Designing a minibinder against PdtaR

A proline, set between a histidine and a leucine in a helix, marked the site explored on PdtaR, a putative bacterial transcriptional regulator. Nothing was tested at the bench: the structures and all effects on binding were a model's predictions.

Target sequence: MKRILLVEDDKHLQFLIREELVDEGYEVVIAGDGIEAMSLLQAEDARNPDLIILDIRMPRMDGFETMGHILKSRVDSPIIIHSAFSGYKNHPLTMAADAYVVKSHDFTRLKATVSELLGAKDSVYPALVAQAV

Starting minibinder, 85 residues: DLDLEAFARQIFRALGGPPEELEVFREGDAEVLVASREGDSLEIRAEGDLVRVKLRFGPVVSPPKVVEVTMSREEFEEVHREASQ

Predicted structure:
């Protein structure tokens, strides 16, 4: 079973996204901000998630700082930036992510991107992930 | 004009602290910033309407990651402004 770390501070979005991903057969772990996310990733016997979904705008530790910590760590999970704004797309730290998906009331694009990255992780030749606008 | 130093300091803050070395200079018509902290390095090259950013960083025990981004000056200002909020 693939495990997804969802880093999102909006409780309503946490619930909706978790339900969509669980329906696809994934295990979902939720962190409400970057501090909680790093605590989960750094736990003594933590298994790295198979994929991370990371919001940018969060209290205490935002997604830019969280991205910096992840990239400096041993965590090698693919990362999807899930943001309300397309304007962060060209920021060097968000460009280090494997995909950028703009938040939408329709989760089709997010789910497709998750599936593609998890499929690429299982294959010898990782597939290019389709860009969301 | 573009504030390359402020942008670089923002990036390094996310990577753990201020740059240990930072220089801004010109190479022909390009304005160039180079900065480093520990094993991380950043180069920003602004020439005409193009801004090229190369960021090299990595965990202590893994191969370094390299990100290269090219954007317009307008895109650079937008990215910097929005990331500073």
């Amino acid at each position: 079973m693939k495990r997804i770390l969802l880093v999102e501070d909006d409780k309503h979005l946490q619930f909706l996204i978790r339900e969509e991903l669980v329906d696809e057969g994934y295990e979902v772990v939720i962190a409400g901000d970057g501090i909680e996310a790093m605590s989960l990733l750094q736990a003594e016997d933590a298994r790295n998630p198979d994929l991370i979904i990371l919001d940018i705008r969060m209290p205490r530790m935002d997604g830019f700082e969280t991205m910096g910590h992840i990239l400096k760590s041993r965590v090698d999970s693919p990362i999807i930036i899930h943001s309300a704004f397309s304007g962060y797309k060209n920021h060097p730290l968000t460009m280090a992510a494997d995909a950028y998906v703009v938040k939408s009331h329709d989760f089709t694009r997010l789910k497709a991107t998750v599936s593609e990255l998890l499929g690429a992780k299982d294959s010898v030749y990782p597939a290019l992930v389709a860009q969301a606008v | 004009d573009l504030d390359l130093e402020a942008f670089a300091r923002q990036i390094f803050r996310a990577l753990g602290g201020p740059p240990e070395e930072l220089e801004v200079f010109r190479e022909g018509d390009a304005e160039v910033l180079v900065a480093s902290r520990e094993g991380d390095s950043l180069e920003i090259r602004a020439e005409g309407d193009l801004v090229r950013v190369k960021l090299r960083f990595g965990p202590v025990v893994s191969p370094p990651k390299v990100v290269e981004v090219t954007m317009s000056r307008e895109e650079f200002e937008e990215v910097h402004r929005e990331a500073s909020q």

At the outset, binder Phe7, Ile11, Val53 and Val67 surrounded that proline, target Pro92, while binder Leu15 and Asp40 met target Lys72. Each design was made from the best one so far, called the reference, and compared with it. Changes were carried forward only where stated.

Design 1. L15E replaced the leucine lying against target Lys72, and E75S a glutamate that grazed target Asn90. According to the prediction, the pair made the binder far worse at holding the target. No reliable pose emerged, so contacts could not explain the loss, though partly burying a charge at position 15 may have been costly.

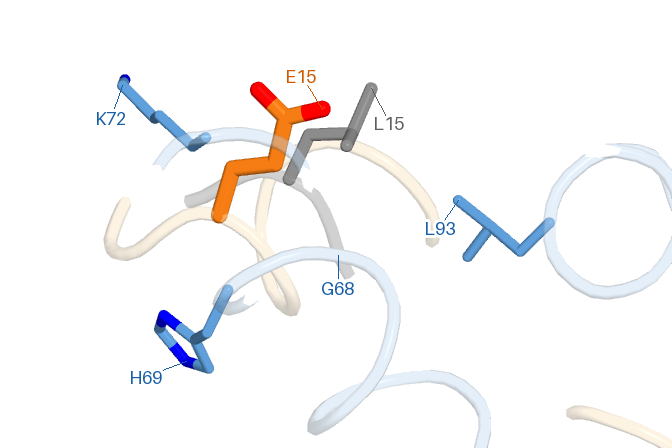
L15E near target Gly68, His69, Lys72 and Leu93, with the old side chain gray, the new one orange and target residues blue. Throughout, dashed lines are the polar contacts of just the one model drawn; only those that persist from model to model count as bonds in the text.

Design 2. E20F and R26K changed first-strand residues with no lasting target contact, and G58R a loop glycine that skimmed target Leu71 and Lys72. Next to the reference, the variant was predicted to bind about equally well. Arg58 only brushed Lys72, and the other two stayed clear of the target. Despite some shifts elsewhere, these side chains were probably too peripheral to matter.

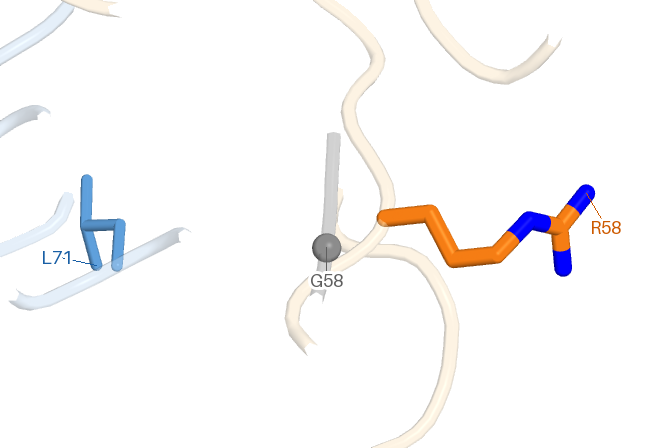
G58R beside target Leu71.

Design 3. F7L removed the ring resting on target His91 and Pro92, while L55R replaced a leucine lightly touching target Pro92 and Leu93. By the model's reckoning, this was a far weaker binder than the reference. It could not be placed with confidence. Losing the ring or bringing a charge to a nonpolar patch could each have been responsible.

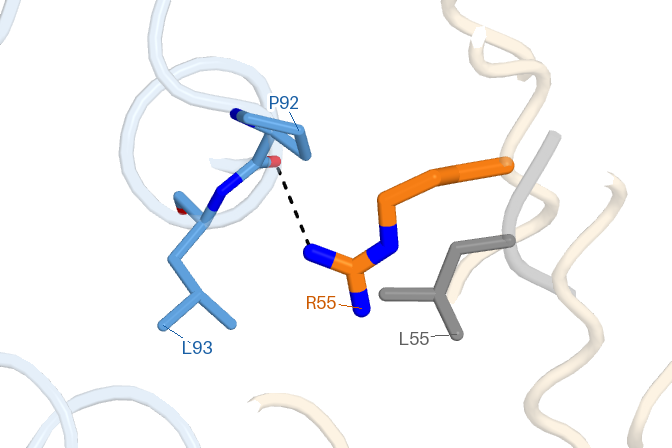
L55R with target Pro92 and Leu93.

Design 4. V60E changed a loop valine just reaching target Lys72. E82Y replaced a glutamate that lay against target Tyr88 and made a backbone hydrogen bond with target Arg57. With these changes, the reference was expected to be outperformed, and both were kept. Glu60 formed a salt bridge with Lys72, Tyr82 settled against target Gly87 and Tyr88, and binder Ala14 met target Phe64. Either the charge pairing or the added packing may have helped.

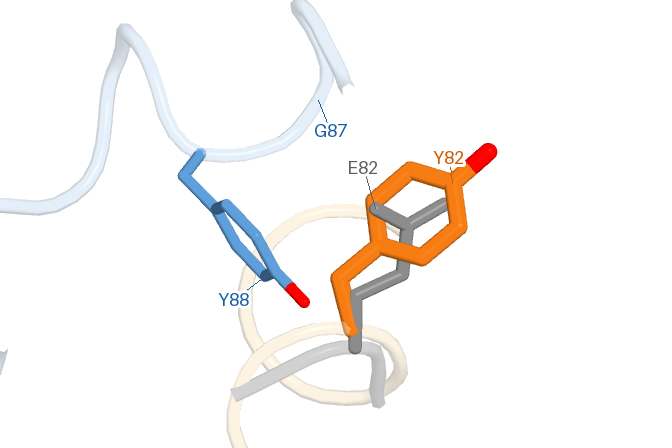
E82Y with target Gly87 and Tyr88.

Design 5. F7R replaced the ring on target His91 and Pro92, and V69T a strand valine touching target Asn90 and Met95. The prediction had the binder holding its target far less well. Arg7 found no stable partner, Thr69 retained only Met95, and binder Gln10 lost its hydrogen bond to His91. A flexible, charged side chain was probably a poor substitute for an aromatic face against proline.

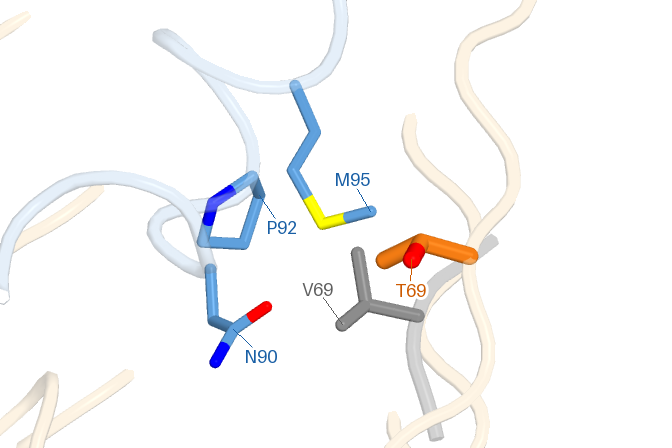
V69T with target Asn90, Pro92 and Met95.

Design 6. I11R replaced an isoleucine on target Pro92, and V67I enlarged a valine contacting target Pro92, Met95 and Ala96. Compared with the reference, modelled binding was far worse. There was no dependable pose to inspect. Arginine in the nonpolar cluster seemed the likelier cause, but neither change was tried alone.

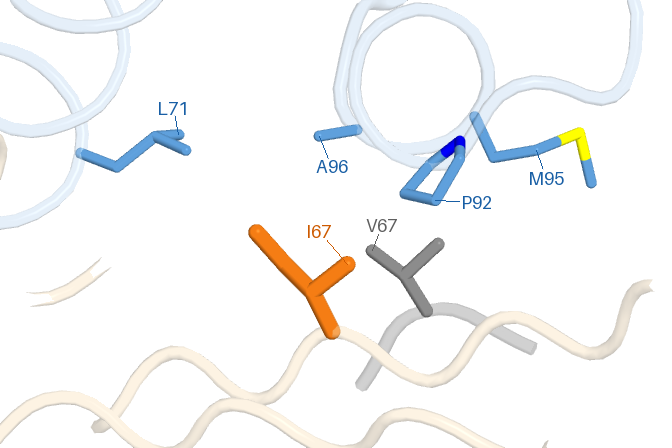
V67I with target Leu71, Pro92, Met95 and Ala96.

Design 7. Q10R changed the glutamine hydrogen-bonded to target His91, and A14I the alanine against target Phe64. The model judged this a much weaker binder than the reference. Ile14 reached target Leu93 as well, but Arg10 made no lasting contact, binder Ile11 left target Pro92, and the Glu60 salt bridge disappeared. Extra bulk at position 14 may have displaced the binder's first helix.

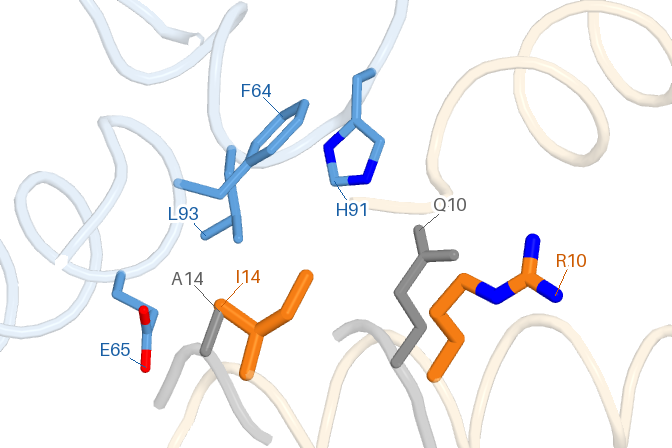
A14I and Q10R with target Phe64, Glu65, His91 and Leu93.

Design 8. F57Y added a hydroxyl to the ring on target Leu71, and G58A added a methyl to a glycine then making no steady contact. With both in place, the model expected the reference to be surpassed, and both were carried forward. Tyr57 stayed on Leu71 and Ala58 made a backbone hydrogen bond with target Lys72. Binder Glu60 traded its salt bridge for a main-chain bond to that lysine, and binder Leu55 closed onto target Pro92. Alanine, being less flexible than glycine, may have steadied the loop, although the hydroxyl could also have contributed.

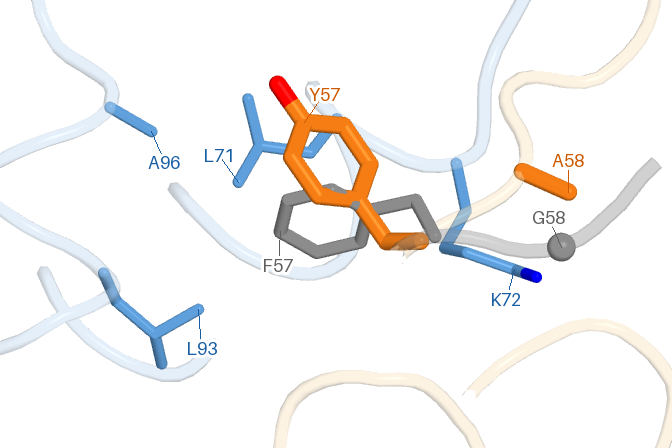
F57Y and G58A with target Leu71, Lys72, Leu93 and Ala96.

Design 9. D40F replaced the aspartate salt-bridged to target Lys72, and Y57Q the ring on target Leu71. According to the prediction, the binder's hold became far poorer. Phe40 touched both target residues and Gln57 hydrogen-bonded to the Leu71 backbone, while binder Leu55 came off target Pro92. The new contacts apparently could not repay the loss of a charge pair and the tyrosine's packing.

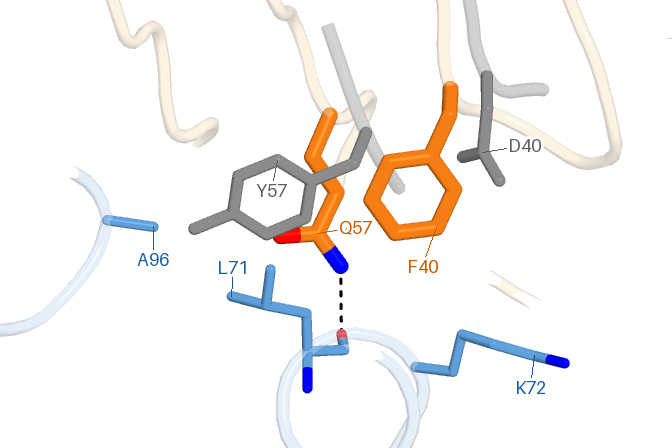
D40F and Y57Q with target Leu71, Lys72 and Ala96.

Design 10. I11F enlarged the residue on target His91 and Pro92, and L15F the one on target Gly68 and Lys72. Beside the reference, this variant was computed to bind worse. Both rings reached target Leu93, but binder Phe7 and Val67 lost Pro92, and binder Gln10 lost its bond to His91. The rings probably crowded their neighbours out of position.

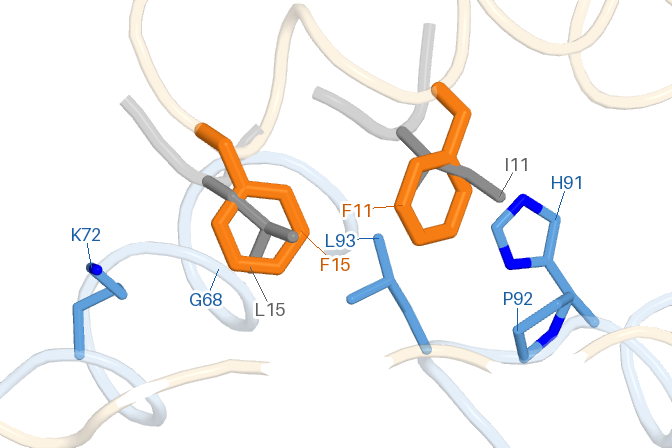
I11F and L15F with target Gly68, Lys72, His91, Pro92 and Leu93.

Design 11. A14Y replaced an alanine lightly touching target Phe64, Glu65, Gly68, His69 and Leu93, and Y82W the tyrosine on target Tyr88. In the model's estimate, this was a weaker binder than the reference. Tyr14 pressed against Phe64, Glu65 and Leu93, and Trp82 spread over target Arg57, Phe85 and Tyr88. Those gains did not explain the decline, though binder Leu15 leaving target Gly68 hinted that bulk held the surfaces apart.

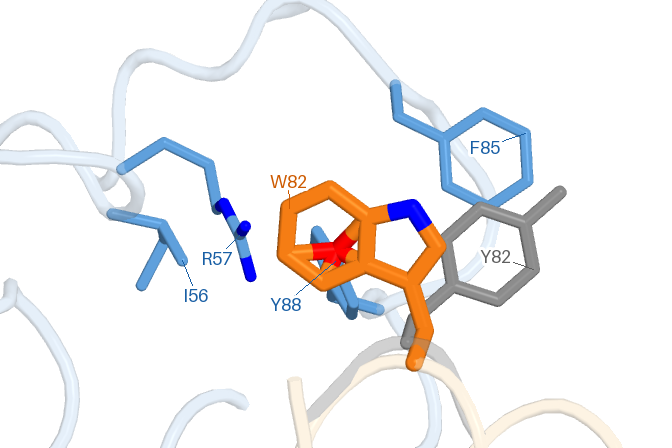
Y82W with target Ile56, Arg57, Phe85 and Tyr88.

Design 12. E60R reversed the charge of the loop residue whose main chain bonded to target Lys72 and Ser73, and E75K did likewise at the fringe of target Asn90. Against this pair, the reference was predicted to remain the better binder. Arg60 lay against Lys72 and Ser73 without those hydrogen bonds, and Lys75 stayed marginal. A positive charge probably suited the neighbourhood of target Lys72 and Arg74 poorly.

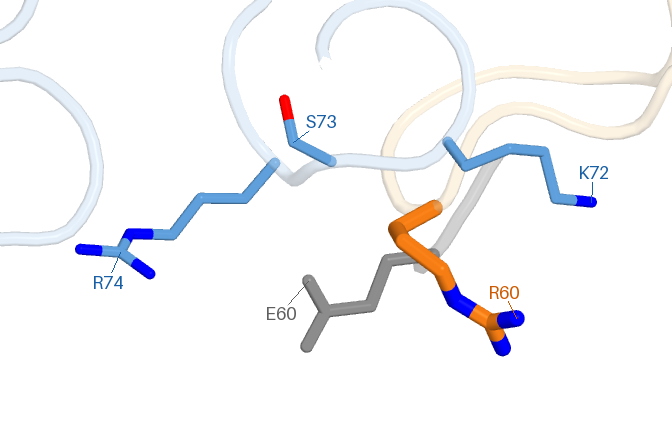
E60R with target Lys72, Ser73 and Arg74.

Design 13. F7I replaced the ring on target His91 and Pro92, and E60Q neutralized the glutamate bonded through its backbone to target Lys72 and Ser73. The prediction made the binder worse at holding the target. Gln60 preserved those bonds, whereas Ile7 had no steady contact and binder Leu55 slipped off Pro92. That pointed to the missing ring, without excluding a cost from the lost charge.

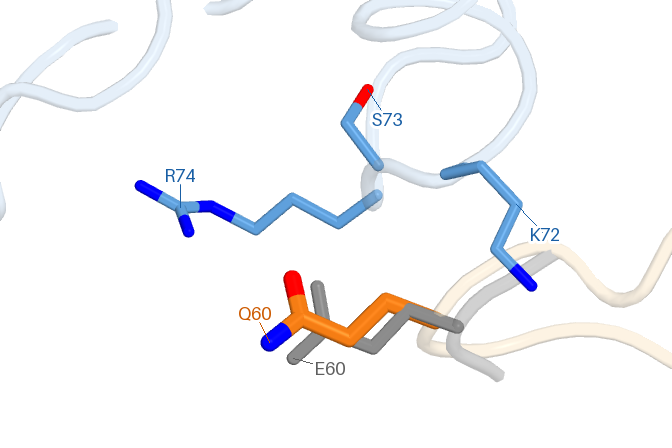
E60Q with target Lys72, Ser73 and Arg74.

Design 14. L15V shortened the leucine on target Gly68 and Lys72, and D40N neutralized the aspartate paired with that lysine. Relative to the reference, predicted binding was far worse. The model settled on no trustworthy arrangement, but weakening both the nonpolar and the ionic hold on Lys72 was a plausible cause.

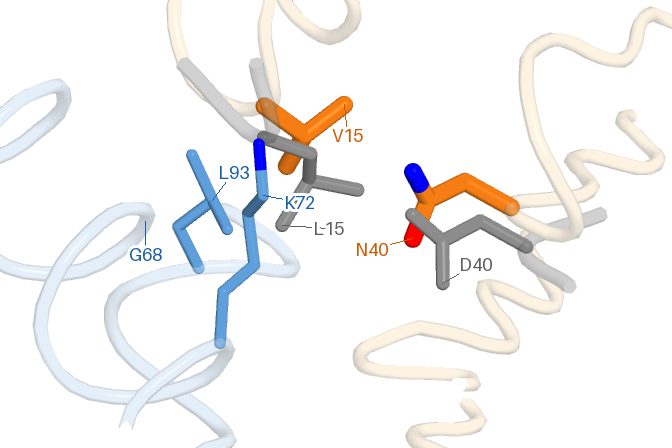
L15V and D40N with target Gly68, Lys72 and Leu93.

Design 15. A14H enlarged the alanine skimming the target around Phe64, Gly68 and Leu93, and A83I the alanine resting on Phe64. By the model's reckoning, the variant was far weaker than the reference. His14 contacted Phe64 and Leu93, and Ile83 contacted Phe64 and target His91, which lost its contacts with binder Phe7 and Gln10. The larger residues seemed to intrude on an already close fit.

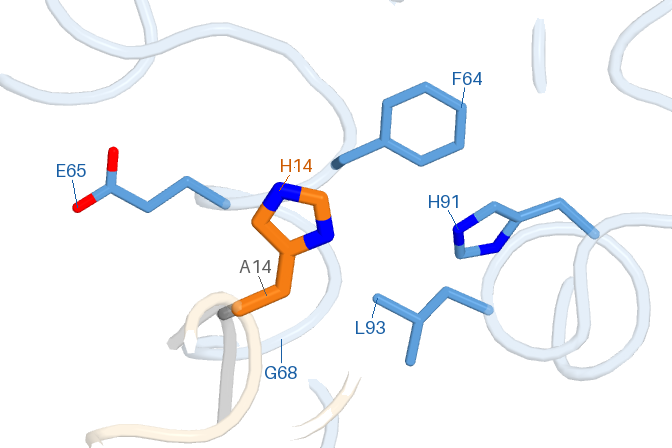
A14H with target Phe64, Glu65, Gly68, His91 and Leu93.

Design 16. R13W changed an arginine grazing target Glu65, L15M the leucine on target Gly68 and Lys72, and Y82A the tyrosine on target Tyr88. With these changes, the reference was expected to be outdone, and all three were kept. Met15 held the leucine's contacts and added target Leu93. Ala82 still touched Tyr88 and regained the backbone hydrogen bond with target Arg57, while Trp13 had no lasting contact. Flexible, unbranched methionine may have fitted better, or the restored bond may have helped; their shares could not be separated.

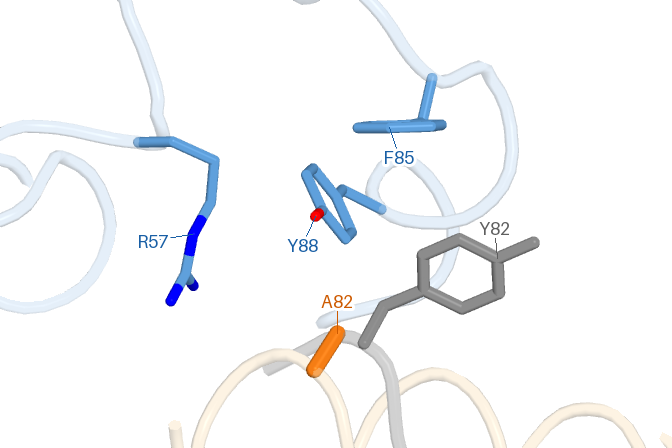
Y82A with target Arg57, Phe85 and Tyr88.

Design 17. Y57F took the hydroxyl off the ring on target Leu71, and E60S shortened the glutamate that now touched and hydrogen-bonded to target Ser73 and Arg74. According to the prediction, this weakened the binder's hold. Phe57 kept Leu71 and added target Ala96, but Ser60 only brushed the target loop, and binder Met15 and Leu55 lost target Gly68 and Pro92, respectively. Loosened pairing between the loops seemed the likeliest explanation.

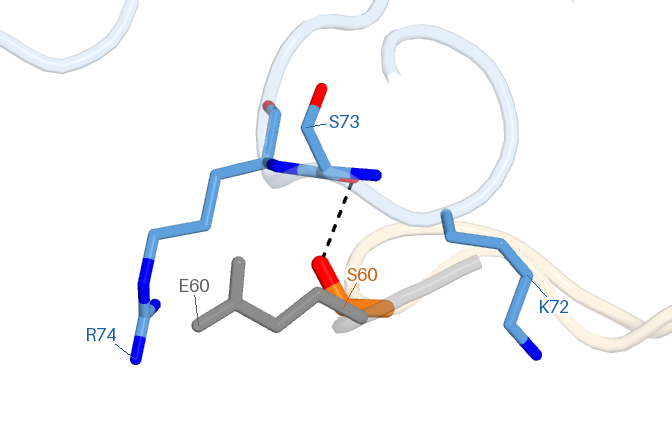
E60S with target Lys72, Ser73 and Arg74.

Design 18. E60Q altered the same glutamate on target Ser73 and Arg74, and V67W the valine on target Met95 and Ala96. Next to the reference, the variant was predicted to bind far worse. No convincing pose was found. Since glutamine had preserved the loop contacts in design 13, suspicion fell mainly on the bulk of tryptophan.

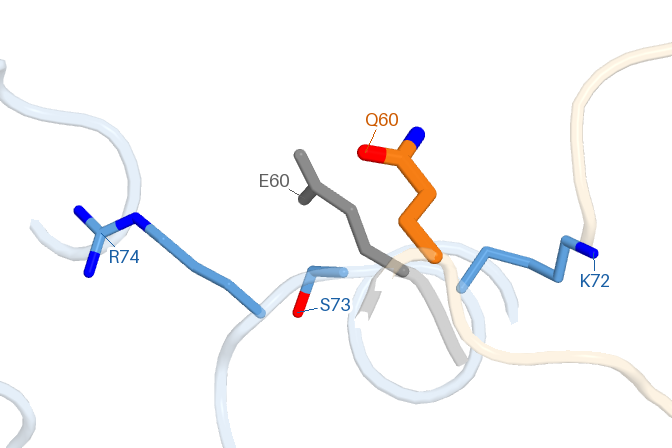
E60Q, laid onto the earlier design's pose, with target Lys72, Ser73 and Arg74.

The best overall was design 16, which differed from the start by R13W, L15M, F57Y, G58A, V60E and E82A. It was predicted to bind far better than the starting minibinder, and its interface was modelled with confidence.

Final sequence: DLDLEAFARQIFWAMGGPPEELEVFREGDAEVLVASREGDSLEIRAEGDLVRVKLRYAPEVSPPKVVEVTMSREEFEEVHRAASQ

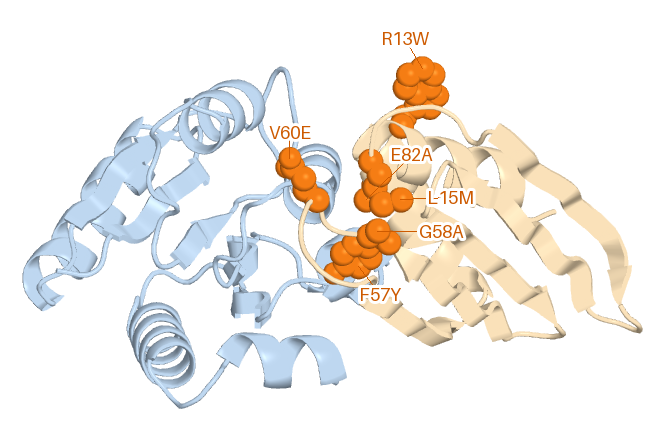
The final complex, with the target pale blue, the binder pale orange and side chains that differ from the start as orange spheres.

The predictions favored a close nonpolar fit around target His91 and Pro92, built from an aromatic ring at binder position 7 and the aliphatic Ile11, Val53 and Leu55. Alongside, binder Val67 covered target Met95 and Ala96, and binder Val69, Met71 and Val79 lined target Asn90. At target Lys72 they favored an acid at binder position 40 and a flexible hydrophobic residue, methionine or leucine, at 15. Binder Tyr57 on target Leu71, followed by Ala58 and Glu60, suited backbone hydrogen bonding along target Lys72 to Arg74. Small residues were preferred at binder positions 14 and 83, near target Phe64, and alanine sufficed at 82, although tyrosine there also belonged to an improved design.

Because changes always came in groups, the cautions remained inferences. The predictions argued against removing the binder's Phe7 ring or Asp40 charge, putting charges at 11, 15 or 55, adding bulk at 11, 14, 67 or 83, and making position 60 short or positive. Larger side chains often gained contacts of their own while their neighbours lost theirs, and the model generally preferred the fit that kept those neighbours in place.